Designing a minibinder against a YgiT-type zinc finger protein

Our target is a YgiT-type zinc finger domain-containing protein from unclassified Candidatus Altiarchaeales. Its site spans an exposed strand, the helix that follows, and the N-terminal loop.

The target sequence is: MKKCAICGWKVKHKKVDIPALLKNKLLMIREVPADVCCECEEIYYTLEVARKLEAIEDKFMQGTIKPAPLKNAYELPLPA

We start from this 81-residue minibinder: MKVDMSLEELEKLFKALGYEMLIRRRGKIIAVVLVDKKDGEEVEVSWDGKKSWIDGEFEFESPSLEEAVFYLFLYVKSLQQ

Predicted starting complex, target first:
Amino acid sequence: MKKCAICGWKVKHKKVDIPALLKNKLLMIREVPADVCCECEEIYYTLEVARKLEAIEDKFMQGTIKPAPLKNAYELPLPA
Amino acid sequence: MKVDMSLEELEKLFKALGYEMLIRRRGKIIAVVLVDKKDGEEVEVSWDGKKSWIDGEFEFESPSLEEAVFYLFLYVKSLQQ
Repeated sequence: MKKCAICGWKVKHKKVDIPALLKNKLLMIREVPADVCCECEEIYYTLEVARKLEAIEDKFMQGTIKPAPLKNAYELPLPA
Repeated sequence: MKVDMSLEELEKLFKALGYEMLIRRRGKIIAVVLVDKKDGEEVEVSWDGKKSWIDGEFEFESPSLEEAVFYLFLYVKSLQQ
């Protein structure tokens, strides 16, 4: 696609890292080919890529794949 | 009537009509965006797991993304009269 369906700005095709929050689990999916809006950063996938993402997410939730631990991932509570 | 077509089958129909199909995922909401190869114009359906809407206006309930996308197909067919 040439322009974003939301804001109408330029779209570039590149590889991006996609965070997925699945129930209470965080998964990072690396090097996903996608069309990305240069202004609003919305991400568009082909159907083929969307199916691959769905399959990876399903396998992760079922426990049939073992992802590597995230290195620079941190959590902090909001202070009282 | 229930829709028994896959998204892959619907994509083939849209390609035959001159559209490229793209997917946007944001939280619970999945959008299927059709891009007209001729002029780059875009039309979409969104689905939140229960409700669907075409271009933010035509709301309806759909039990599946496939049904929502099938209604998008009917919508674009009606525009080509």

The binder's first strand pairs with the target through a backbone hydrogen bond from binder I23 to target Y45. The binder's first helix covers target L47 and reaches R51, while its second and third strands meet the target's N-terminal loop.

All structures and effects on binding here are computed, not measured. We compare each variant with the best design so far, called the reference, and every change is on the binder.

Variant 1. With M21L/G40D, computed binding goes up. On the first strand, leucine 21 grazes target T46 as well as L47. On the third, aspartate 40 brushes target K2, where glycine brushed K3, and binder E42 loses its hydrogen bond to the target's A5 backbone. An acid may suit this lysine-bearing loop, but such faint contacts explain little. Both changes enter the reference.

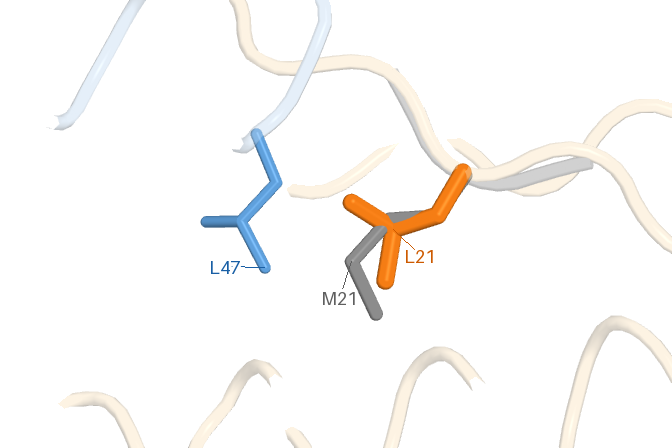
M21L beside target L47, with the old side chain gray, the new one orange and the target blue. Each close-up shows one of several predicted models, with close polar atoms joined by dashes; the text follows the consensus of the predictions, so the two can differ.

Variant 2. E11S/R26E is predicted to be harmful. In the first helix, glutamate 11 rests against target L47, which the shorter serine hardly reaches. On the first strand, reversing the charge at 26 removes a salt bridge to target E42. Either loss could matter, and we keep the reference.

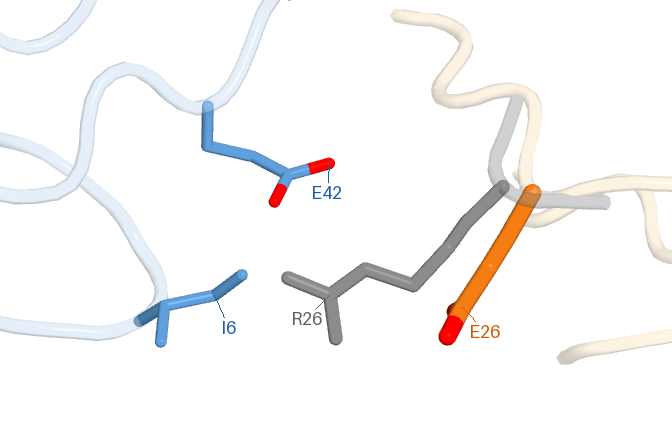
R26E with target I6 and E42.

Variant 3. For I23F/D40Y, predicted binding is much weaker. Phenylalanine 23 keeps the backbone bond and the packing against target Y45, L47 and A50, and adds T46, while tyrosine 40 loses the light touch on target K2. The ring may fit poorly at 23, or the charge at 40 may be missed, but the contacts don't explain so large a drop. Neither change stays.

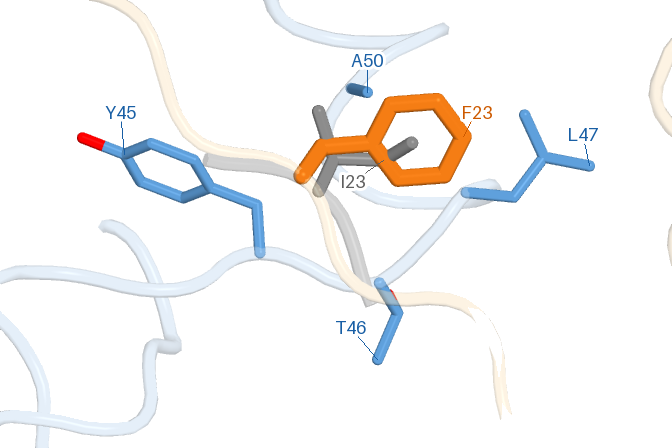
I23F among target Y45, T46, L47 and A50.

Variant 4. L7N/R25Q sends computed binding sharply down. In the reference, binder L7 lies against target L47, and binder R25 runs along target Y45 and L53 to a salt bridge with E57. The variant cannot be placed reliably, so we can only infer a cost from losing a hydrophobic contact, a charge pair or both. We set it aside.

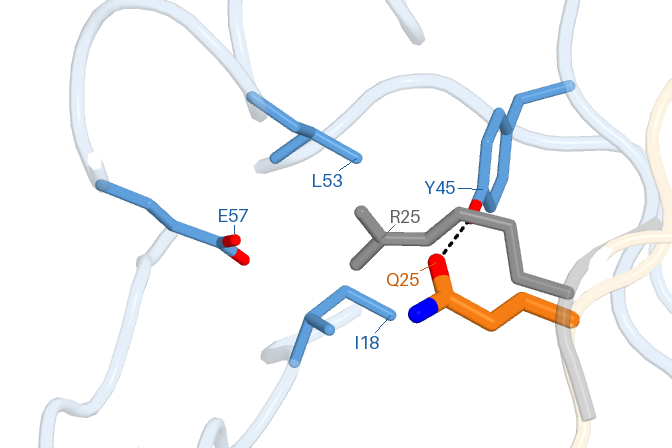
R25Q with target Y45, L53 and E57.

Variant 5. L21K/L22M is predicted to be very harmful. Binder L21 only skims the target, but L22 sits against target M1, Y44 and T46. With no trustworthy arrangement for the new complex, we cannot tell whether the added charge or the more flexible methionine is responsible. The reference stands.

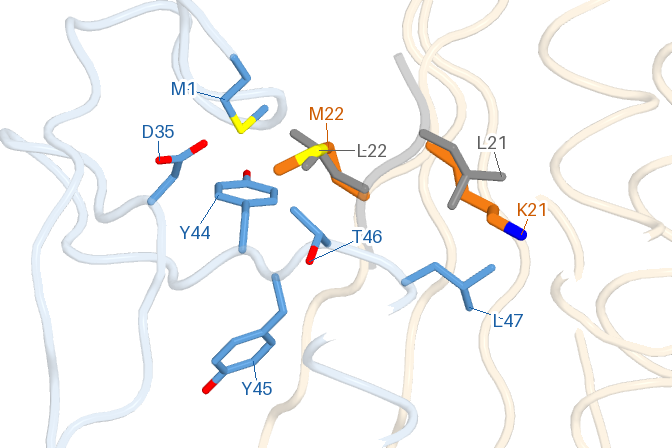
L21K and L22M near target M1, Y44, T46 and L47.

Variant 6. Predicted binding is far weaker with L7F/E8L. Phenylalanine 7 still meets target L47, but leucine 8 cannot make glutamate's salt bridge to target R51 and scarcely reaches L47. Binder I23 loses L47 too. Added hydrophobicity in this helix seems no substitute for fit and charge pairing, and we drop both changes.

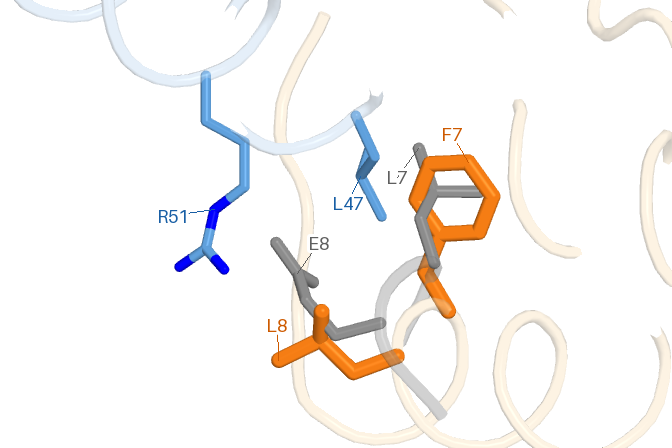
L7F and E8L with target L47 and R51.

Variant 7. With L22E/D40G, computed binding goes down steeply. Glutamate puts a charge where leucine lay against target M1, Y44 and T46, and glycine removes the acid near target K2. Burying a charge on that largely nonpolar patch is plausibly costly, though there is no dependable model of the complex to check. Neither change is kept.

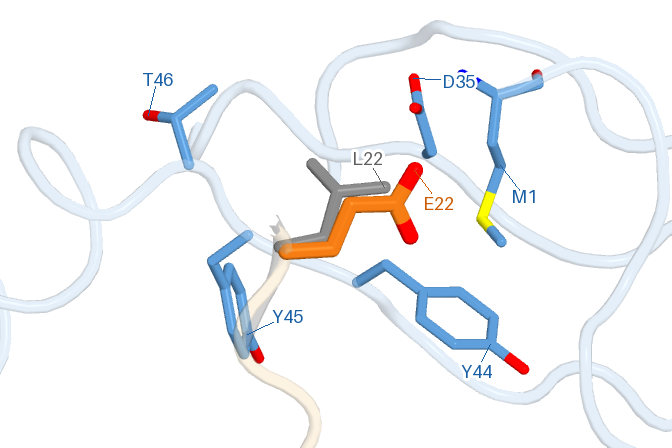
L22E, laid onto the earlier design's pose, with target M1, D35, Y44 and T46.

Variant 8. E11D/R25P makes predicted binding weaker. Aspartate 11 still contacts target L47. Proline 25 keeps target Y45 but gives up L53 and the E57 salt bridge, and binder I23 loses its packing against target Y45 and A50. Proline suits strands poorly and may distort this one. New contacts with target K3 and A5 do not compensate, so the reference holds.

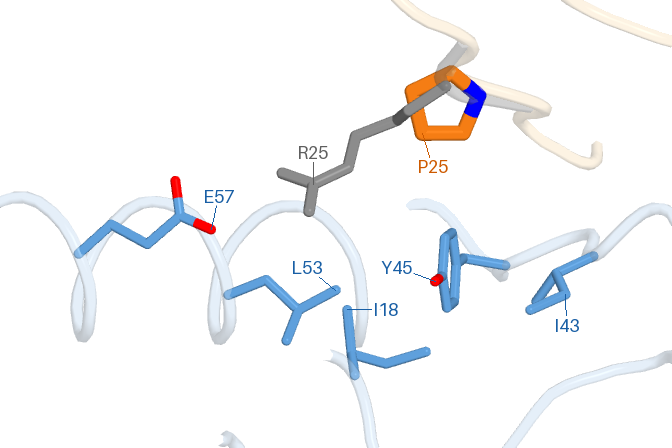
R25P with target Y45, L53 and E57.

Variant 9. L7W/E66R is predicted to be strongly harmful. Tryptophan 7 spans target L47 and R51, while binder E8 slips off L47. In the second helix, glutamate 66 grazes target R51, whereas arginine makes no lasting contact. Crowding by the ring and repulsion between the arginines are both possible causes. We discard the pair.

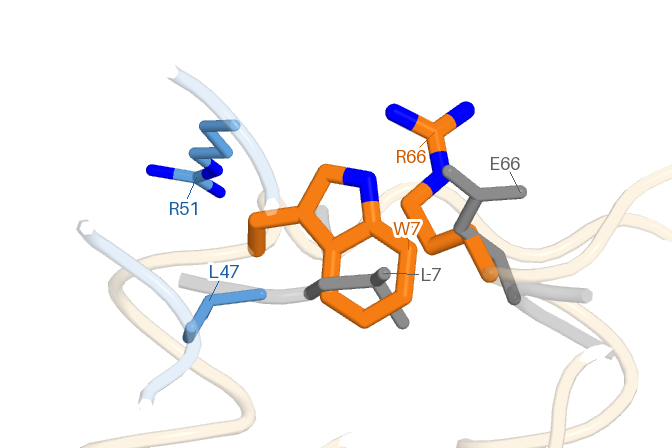
L7W and E66R with target L47 and R51.

Variant 10. Computed binding goes far down for E8S/R24F. Serine cannot replace binder E8's salt bridge to target R51. Phenylalanine puts a rigid, neutral ring where binder R24 lies across target I6, E42 and Y44. Both remove a charge facing an opposite one, which may be the cause, but the variant's placement is uncertain. The reference is unchanged.

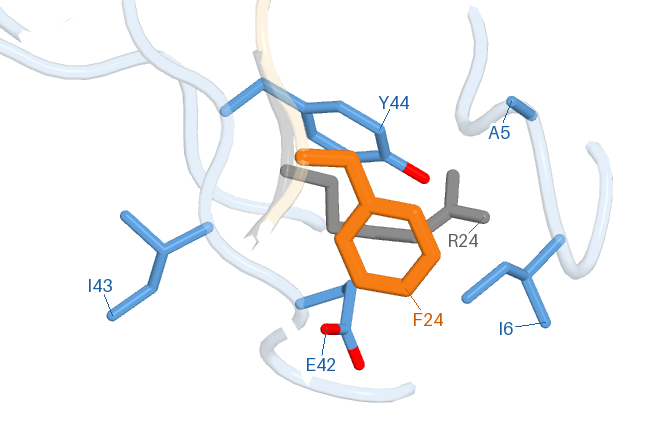
R24F with target I6, E42 and Y44.

Variant 11. With L22W/E42Q, predicted binding is stronger. Tryptophan 22 keeps leucine's contacts with target M1, Y44 and T46 and extends to D35 and Y45, suggesting that this patch suits a broad ring. On the third strand, glutamine 42 stays against target A5 and adds a hydrogen bond to the K3 backbone. Binder D40 now forms a salt bridge with target K2, and binder V33 meets target A5, although binder V35 leaves target M1. The changes share the credit, and both join the reference.

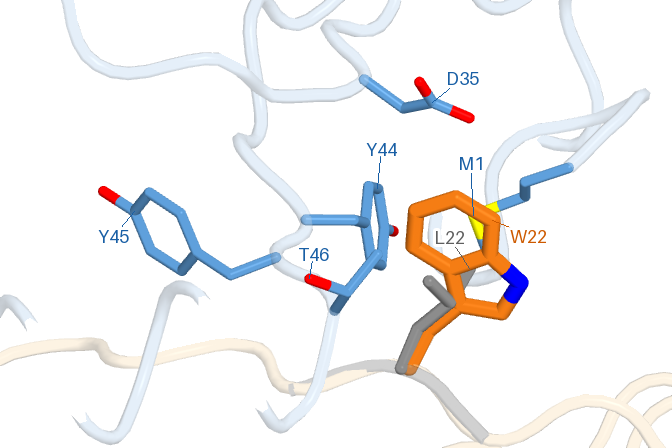
L22W with target M1, D35, Y44, Y45 and T46.

Variant 12. R24N/S46T brings computed binding down. Asparagine 24 hydrogen-bonds to target E42 and keeps Y44 but no longer reaches I6. Threonine 46, on the third strand, newly brushes target A5 and I6. Despite some added packing elsewhere, binder I23 loses side-chain contact with target Y45 and A50, and binder R26 loses its salt bridge, so the first strand may sit less snugly. We keep neither change.

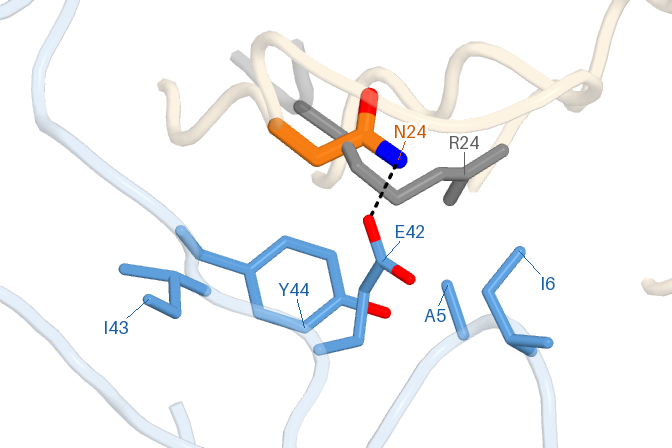
R24N with target I6, E42 and Y44.

Variant 13. R24N/V33I is predicted to be harmless, leaving computed binding about level. Asparagine again gives up target I6, but here it hydrogen-bonds to both target E42 and the I43 backbone. On the second strand, the larger isoleucine 33 reaches target Y44 as well as A5. Gains may be offsetting losses, and the reference stays.

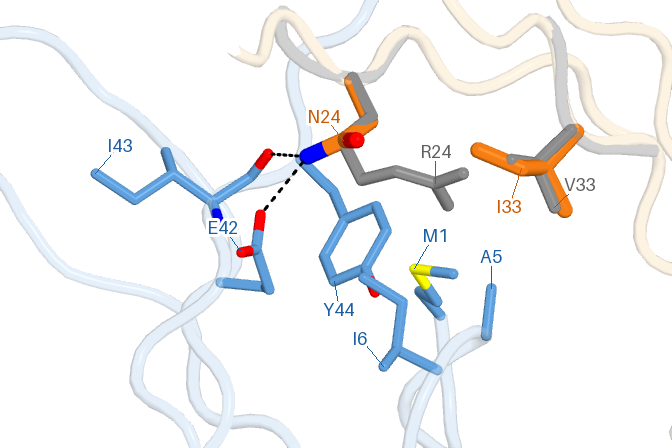
R24N and V33I with target A5, I6, E42, I43 and Y44.

Variant 14. For K2H/A16K, predicted binding is essentially unchanged. Binder position 2 is in a loop and 16 is in the first helix. Neither holds a contact with the target before or after, which probably explains the tolerance. We do not carry them forward.

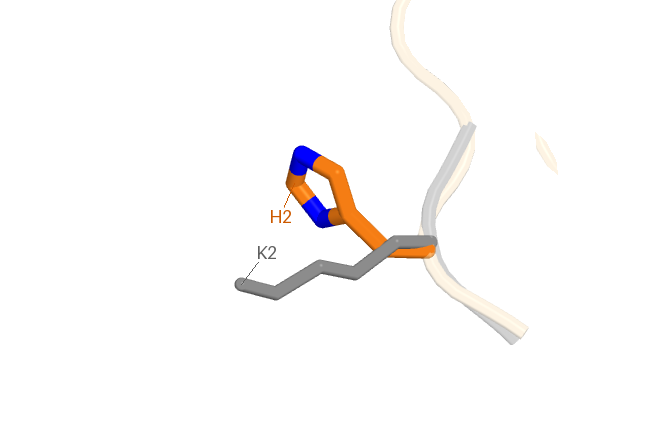
Binder change K2H, with no target residue near enough to draw.

Variant 15. With L7F/D40E, computed binding goes down heavily. Glutamate 40 preserves the salt bridge to target K2, and binder R24 gains one with target E42. Phenylalanine 7 keeps target L47 but loses R51, which leucine touches in the current reference. Every replacement of L7 so far accompanies a large drop, making it the likelier culprit, though none is made alone. Both changes are dropped.

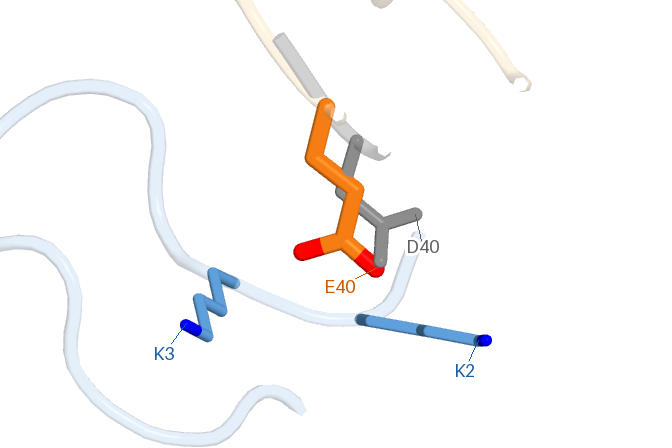
D40E with target K2 and K3.

Variant 16. I23V/R24N leaves predicted binding much weaker. Valine 23 retains the backbone bond to target Y45 but loses the packing there, while asparagine 24 bonds as in variant 13. Binder R25 loses target L53, binder Q42 loses its hydrogen bond, and binder D40 switches from target K2 to K3. Since R24N costs less in its other pairings, the smaller side chain at 23 is the main suspect. The reference remains.

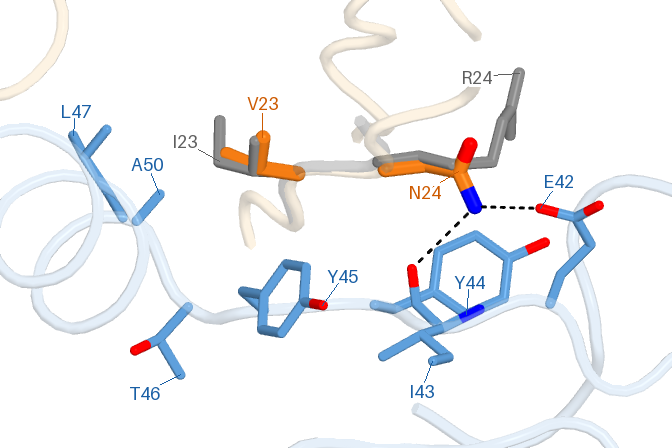
I23V and R24N with target E42, I43, Y44, Y45, L47 and A50.

Variant 17. W22F/R24H is predicted to be harmful. Of the patch that tryptophan covers, phenylalanine 22 retains only target M1. Histidine 24 keeps arginine's partners and hydrogen-bonds to target E42, but binder R25 loses target Y45 and binder R26 loses its salt bridge. Being aromatic may not be enough at 22, and we keep the reference.

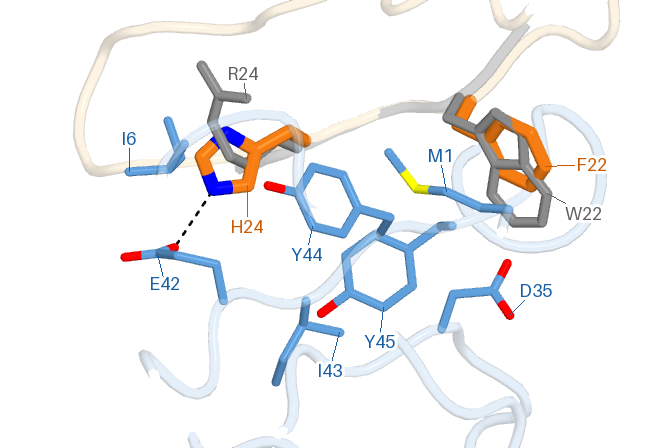
W22F and R24H with target M1, I6, D35, E42 and Y44.

Variant 18. Computed binding goes down with E11K/R25L. Lysine 11 still leans on target L47. Leucine 25 holds target Y45 but loses L53 and the E57 salt bridge, suggesting that arginine's length and charge matter. Binder D39 gains hydrogen bonds to the target's N-terminal loop, while binder D40 loses its salt bridge there. Neither change is adopted.

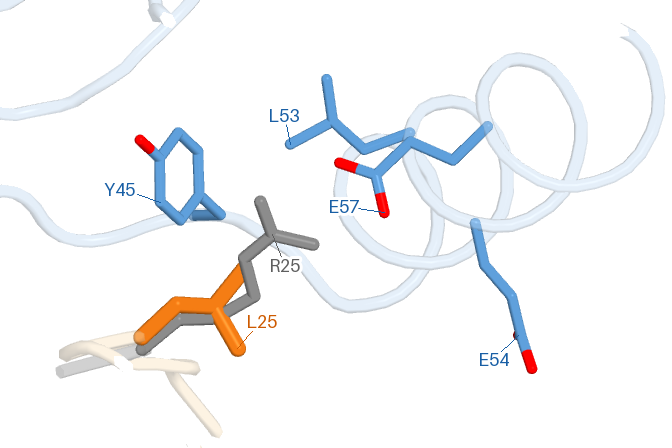
R25L with target Y45, L53 and E57.

The best design overall is variant 11, which carries M21L/L22W/G40D/E42Q. Its predicted binding is stronger than the starting design's, and its interface is modelled with confidence.

Its sequence is: MKVDMSLEELEKLFKALGYELWIRRRGKIIAVVLVDKKDDEQVEVSWDGKKSWIDGEFEFESPSLEEAVFYLFLYVKSLQQ

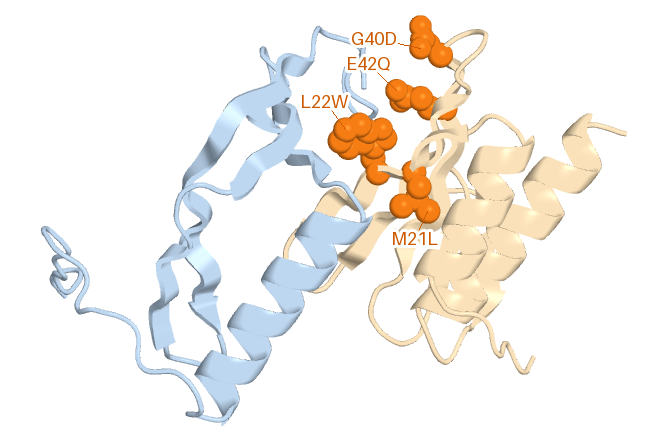
The final complex, with the target pale blue, the binder pale orange and side chains that differ from the start as orange spheres.

So what does this target want? Because the changes come in pairs, each preference is an inference. The predictions favor a binder strand paired with target Y45, carrying a broad tryptophan at 22 over target M1, Y44 and T46, and isoleucine at 23 against target Y45, L47 and A50. They favor long, positive side chains at binder positions 24 to 26, facing target E42 and E57, although asparagine at 24 is tolerated alongside V33I.

In the binder's first helix, they favor leucine at 7 and glutamates at 8 and 11 around target L47, with binder E8 pairing with target R51. Facing the target's N-terminal loop, they favor aspartate at 40 for target K2 and glutamine at 42 for the K3 backbone. They argue against aromatic or small polar residues at binder position 7, a charge or smaller ring at 22, resizing 23, shortening 25, and giving up the salt bridges that surround the hydrophobic contacts.